Designing a minibinder against a NIPSNAP domain protein

The target is a NIPSNAP domain-containing protein from Alphaproteobacteria, possibly just one domain of it.

Target sequence: MTLSAISRYRGGAIDEVAPLARTLKGIYLKYGVGYRLSRFQTGPNEGEWLVIVTYADATAYEKAQALLAQDLECQQVFIEIAKFAKRISREMVVDLDL

The site is largely a helical surface running from target Y61 to K83, bordered by strand residues that include Y9, R87 and R90. The binder has 94 residues and meets this site mainly through its second and third helices.

Starting binder: SKELAVEIFEKLKEFFEENEEEFYEANPVVAKVIEKKLEYLEELVEKDELTIELLIALVGLFIFFEYDQGDDDSGDLEENADELLEKVDELEED

Backbone model:
Amino acid sequence: MTLSAISRYRGGAIDEVAPLARTLKGIYLKYGVGYRLSRFQTGPNEGEWLVIVTYADATAYEKAQALLAQDLECQQVFIEIAKFAKRISREMVVDLDL
Amino acid sequence: SKELAVEIFEKLKEFFEENEEEFYEANPVVAKVIEKKLEYLEELVEKDELTIELLIALVGLFIFFEYDQGDDDSGDLEENADELLEKVDELEED
């Protein structure tokens, strides 16, 4: 069953966020992981960033977590993200095959 | 300096060891990677081979853990990202 991590971030102008997001998307793709970045346009979270990371299944999730945790470029990207953004929430969801 | 790098390493190692059960509960896969990295870096400290670059990578791994864990109520596990960035700045000034 497909797993997704849904994260909200606060902070960062598009010029700061976009280059790092492109880099991170490429790193995730290297490990077979889907990455999508959106911005809340309305509602209580307006202006926050929404990141959806998608894994093929629980085994793929565990493998990707281990590889990402050892990826030096990934670690550098998160250092840069932390300079201007805070993670507000992270939730794991499972696709219901309906 | 090397002295500052070792000091920061020992603080991160102590923080992980004092909270090891909480790290494993929040994200057992990444907690295992942190544990193995700490073991490897400790061997380098004993040989006087720890580099600033490797320590910055360790700090990045702790930030990755903080941002990629699924439990927002794990306040004791969270190293404040601002504090970690200050440690990086201190290392780079050496």

All structures and binding outcomes here are computed, not measured. Each trial mutates the best design so far and is compared with it.

Trial 1. Binder N27, in a loop, grazes target Y61 and Q65, while V29 in helix 2 rests against target E62, Q65 and A66. What does N27->S + V29->G do? Prediction: The modelled interface holds level, and the starting design stays. Both new residues only skim the target, so the valine's packing may be dispensable, unless other shifts compensate.

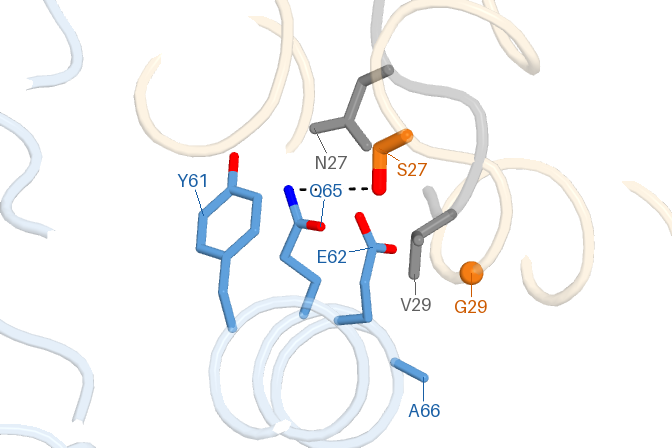
N27->S + V29->G near target Y61, E62, Q65 and A66, with old side chains gray, new ones orange and target residues blue. Dashes in these pictures mark polar contacts in a single prediction; the discussion ignores those that don't recur across predictions.

Trial 2. Binder N27 again lies near target Y61 and Q65, and loop residue D72 brushes target R87 and R90. How does N27->S + D72->A fare? Prediction: It ranks better, and both mutations are carried forward. S27 hydrogen-bonds to target Q65, and A72 makes a backbone-to-backbone hydrogen bond with target R90. Binder D68 trades its bond to target Q65 and salt bridge with R90 for a bond to Y28. Smaller side chains may let the loops settle closer, but neither mutation is tested alone.

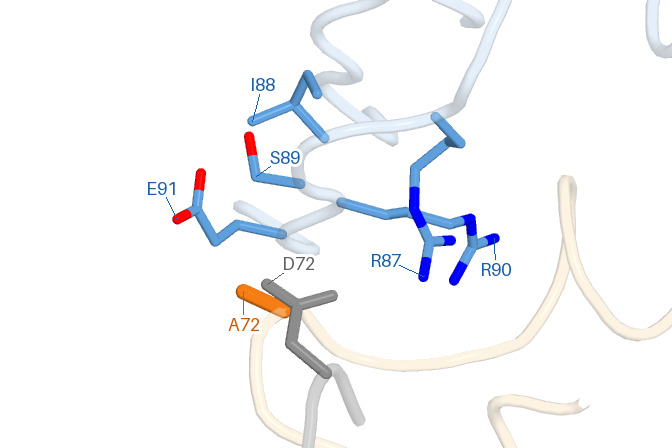
D72->A beside target R87, I88, S89 and R90.

Trial 3. Binder L61 in helix 3 sits against target A69 and Q75. Can L61->H take its place? Prediction: The variant is far less likely to bind, by the model, and is dropped. No reliable bound arrangement emerges. A flat, polar ring probably suits this spot less well than leucine's nonpolar branches.

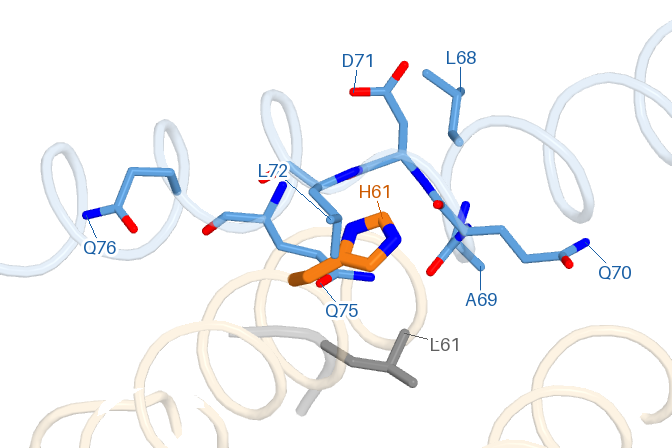
L61->H overlaid on the earlier design's pose, near target A69, L72 and Q75.

Trial 4. Binder Y67 in helix 3 contacts target Y9, F78, I81, A82 and R87, and hydrogen-bonds to the backbone of A85. What follows from Y67->I? Prediction: The modelled interface deteriorates sharply, so tyrosine stays. Isoleucine still meets target Y9, F78 and A82, but loses the packing with I81 and R87 and the bond to A85. The pocket seems to need the ring's reach and its hydroxyl.

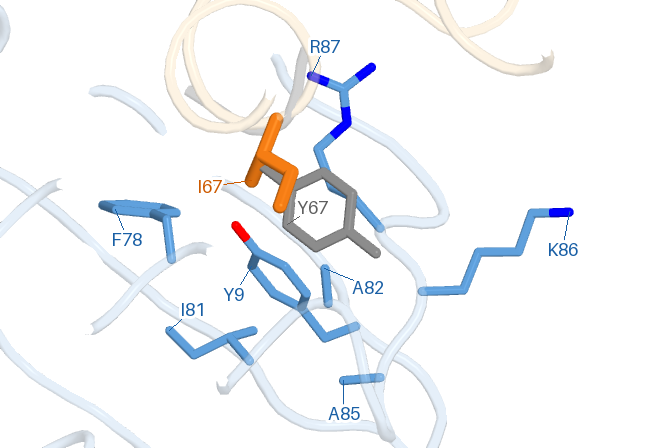
Y67->I among target Y9, F78, I81, A82, A85 and R87.

Trial 5. Binder I63 in helix 3 now touches target F78 and I79, while K87 in helix 4 has no lasting contact with the target. What about I63->L + K87->F? Prediction: The pair outperforms the best design so far in silico and replaces it. L63 reaches target A82 as well, and binder F87 stays off the interface. Leucine may fit this nonpolar patch better and is more at home in a helix, though the credit cannot be divided between the mutations.

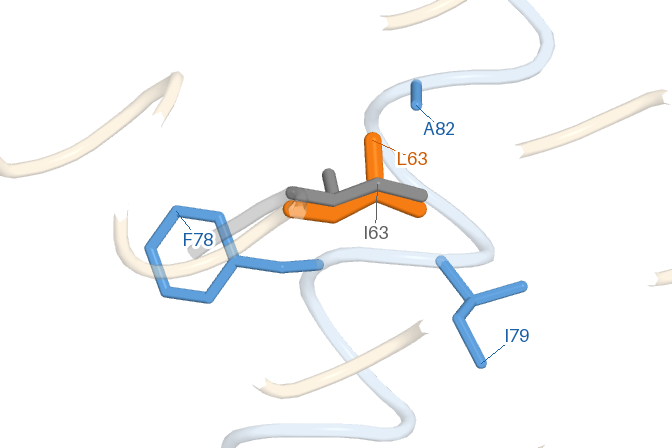
I63->L against target F78, I79 and A82.

Trial 6. The backbone of binder A72 now bonds to target R87, and L85 in helix 4 leans on target A82 and K83. Does A72->S + L85->I matter? Prediction: It ranks about the same and is not kept. S72 retains the backbone bond, and I85 shifts to target I79 and A82. Both positions appear to tolerate conservative changes.

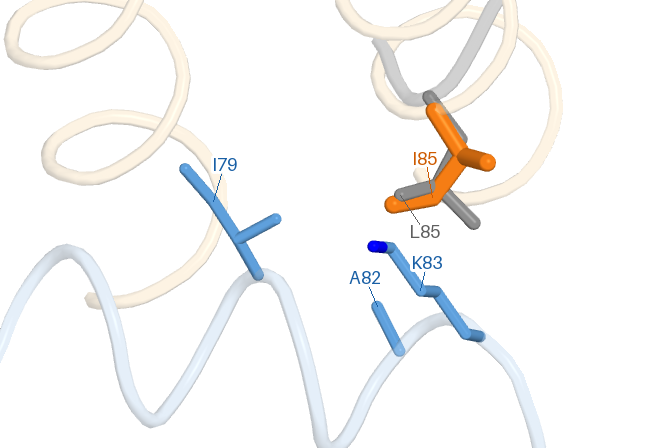
L85->I near target I79, A82 and K83.

Trial 7. Binder G60 in helix 3 makes only glancing contact with target Q75 and I79. What happens with G60->S? Prediction: It ranks far worse, and glycine remains. Serine touches both target residues and hydrogen-bonds to Q75, but binder L63 loses target F78 and A82. Even a small side chain may wedge the helices apart, costing more than the new bond returns.

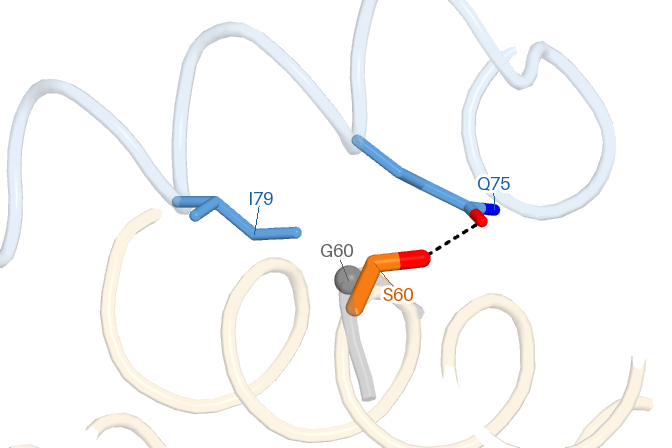
G60->S facing target Q75 and I79.

Trial 8. Binder L63 covers target F78, I79 and A82, and loop residue G70 bonds through its backbone to target R87. How does L63->W + G70->S compare? Prediction: The variant underperforms by a wide margin in silico and is discarded. W63 loses target I79, while S70 keeps the backbone bond. Tryptophan may be too bulky, or the loop may need glycine's flexibility; this trial cannot separate the two.

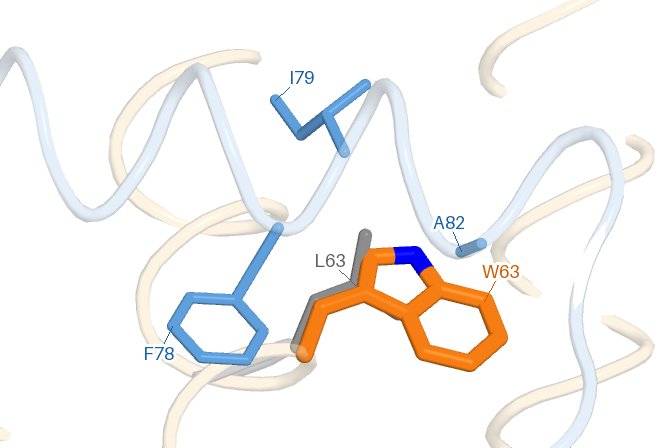
L63->W beside target F78, I79 and A82.

Trial 9. Binder D68 in helix 3 hydrogen-bonds to target Y28 and Q65, with a backbone bond to R90. What does the longer acid in D68->E bring? Prediction: By the model, binding is about as likely as before, so aspartate stays. Glutamate preserves the links to target Y28 and R90, makes a backbone hydrogen bond with Q65 and touches F78. There seems to be room for either acid.

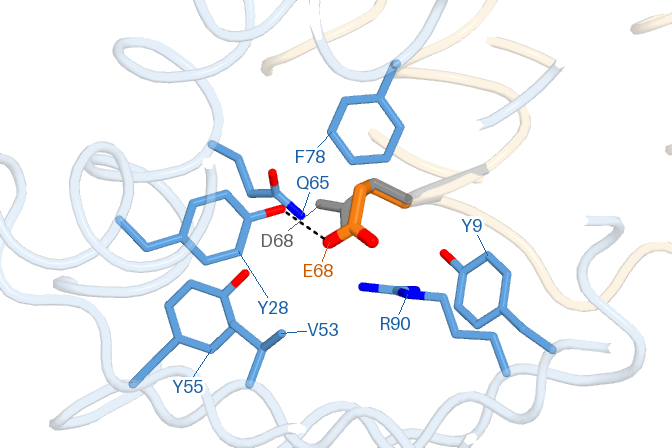
D68->E near target Y28, Q65, F78 and R90.

Trial 10. Binder L61 still lies against target A69 and Q75. How does the long, flexible side chain of L61->R do? Prediction: It ranks far worse and is set aside. As with histidine, the model cannot place the binder with confidence. Together, the substitutions suggest that this position needs a nonpolar side chain of about leucine's size.

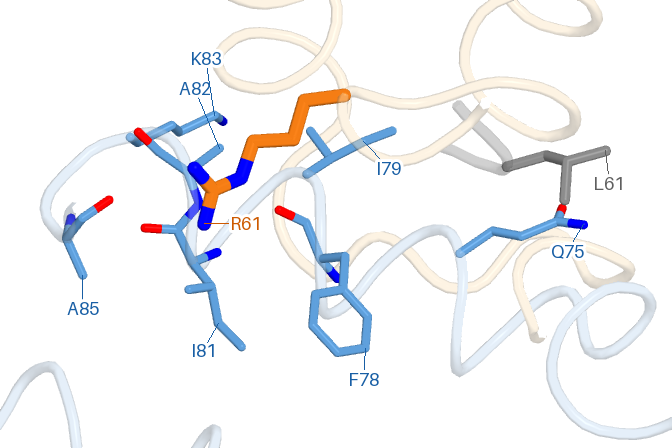
L61->R overlaid on the earlier design's pose, with target Q75, F78, I79 and A82.

Trial 11. Binder E93, at the end of helix 4, makes no persistent contact with the target. Does removing its charge with E93->A register? Prediction: The ranking is essentially unchanged, and the mutation is not adopted. Alanine is also clear of the target, which probably explains the indifference.

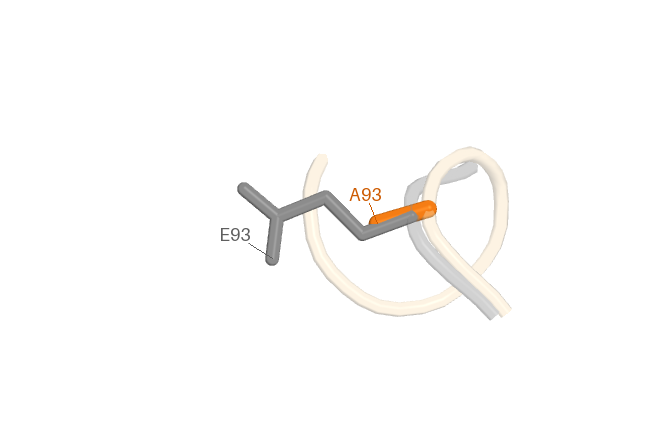
E93->A, with no target residue close enough to be drawn.

Trial 12. Binder L77 in helix 4 rests on target R87. What comes of L77->G? Prediction: The variant performs comparably in silico, and leucine is retained. Glycine gives up the contact, and binder L85 loses target A82, while Y67 gains a backbone bond with target Y9. The leucine's contact looks peripheral.

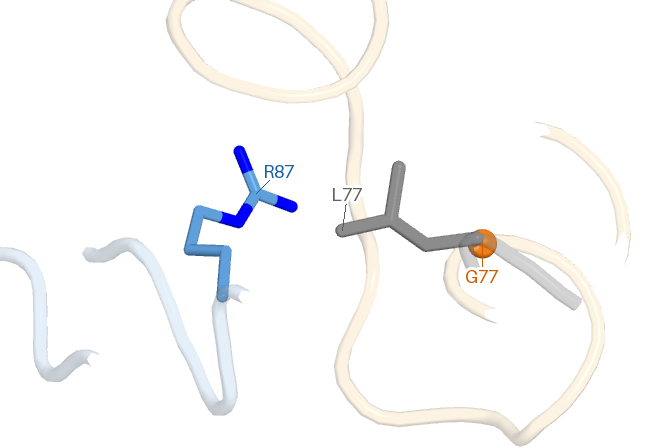
L77->G near target R87.

Trial 13. Binder loop residue D71 just reaches target R87 and R90, and L77 touches target R87. What is the effect of D71->P + L77->I? Prediction: The modelled interface neither improves nor deteriorates, so the best design so far stands. P71 accepts a backbone hydrogen bond from target R87, and I77 keeps its contact. The acid at binder position 71 seems unnecessary despite the nearby arginines.

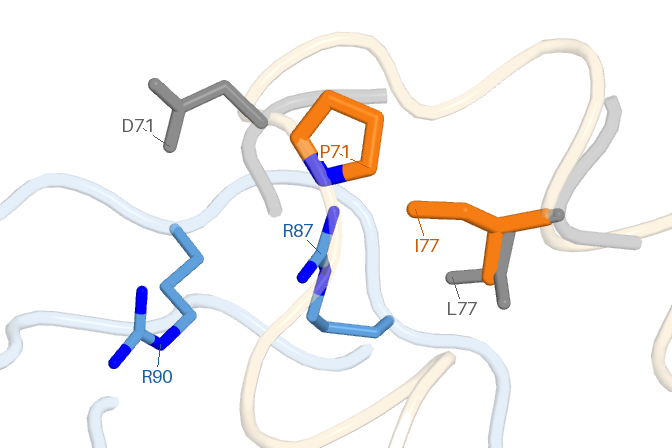
D71->P + L77->I beside target R87 and R90.

Trial 14. Binder A57 in helix 3 lightly brushes target L72 and Q75. What does A57->V change? Prediction: It is less likely to bind, by the model, and is not kept. Valine reaches target L72, but binder L63 loses target F78 and D68 loses its bond to target Q65. A side chain that branches so close to the backbone may disturb how the helix sits.

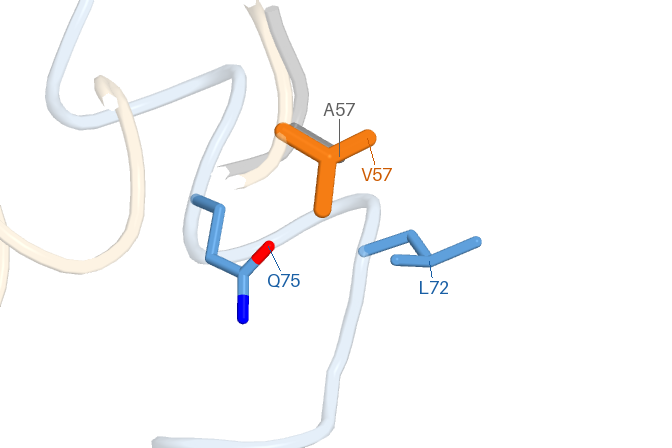
A57->V near target L72 and Q75.

Trial 15. Binder Y67 fills its pocket among target Y9, F78, I81, A82 and R87, bonding to A85, and S74 in helix 4 touches target I88. How does Y67->I + S74->V rank? Prediction: It ranks worse, and both mutations are left behind. I67 again misses target I81 and A85, and V74 loses target I88. Trial 4 points to the missing tyrosine as a likely cause, leaving the valine's share unclear.

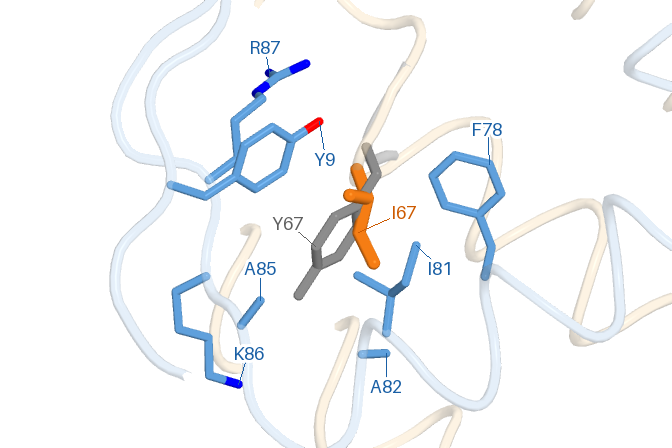
Y67->I among target Y9, F78, I81, A82 and A85.

Trial 16. Binder A57 remains at the fringe of target L72 and Q75. What does A57->N do? Prediction: The modelled interface improves, and the mutation is kept. Asparagine lies against target L72 and hydrogen-bonds to Q76. Valine also reached L72, so the difference probably comes from the amide finding a polar partner, and perhaps from branching farther from the backbone.

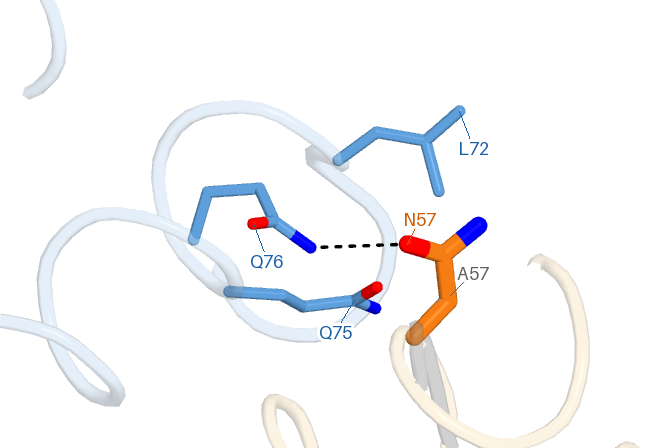
A57->N beside target L72, Q75 and Q76.

The best design overall carries N27->S + A57->N + I63->L + D72->A + K87->F. It ranks far better than the start, and its interface is predicted with confidence.

Final binder: SKELAVEIFEKLKEFFEENEEEFYEASPVVAKVIEKKLEYLEELVEKDELTIELLINLVGLFLFFEYDQGDADSGDLEENADELLEFVDELEED

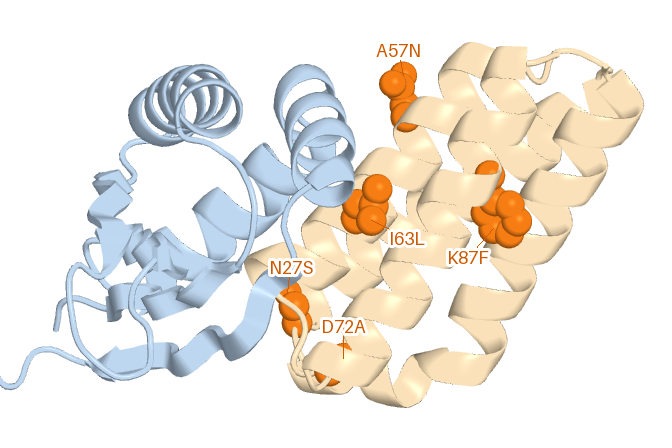
The final complex, with the target pale blue, the binder pale orange and side chains that differ from the start as orange spheres.

What does this target want? The predictions favor a closely seated, mostly nonpolar face on binder helix 3: glycine at 60 opposite target Q75 and I79, leucine at 61 against target A69 and Q75, and leucine at 63 over target F78, I79 and A82. Binder F64, never mutated, also lies in this core. Tyrosine at binder position 67 supplies a ring for the pocket around target Y9, F78 and I81, and a hydroxyl for the backbone of A85.

Around that core, the predictions favor polar partners: binder N57 for target Q76, either acid at 68 for target Y28, and possibly S27 for target Q65. The loop after helix 3 holds target R87 through backbone bonds, and binder positions 71, 77, 85 and 93 tolerate the changes tried. The modelled results argue against serine at 60, histidine or arginine at 61, isoleucine at 67, valine at 57, and tryptophan at 63 combined with serine at 70. An added contact appears to help only when the central helix stays seated.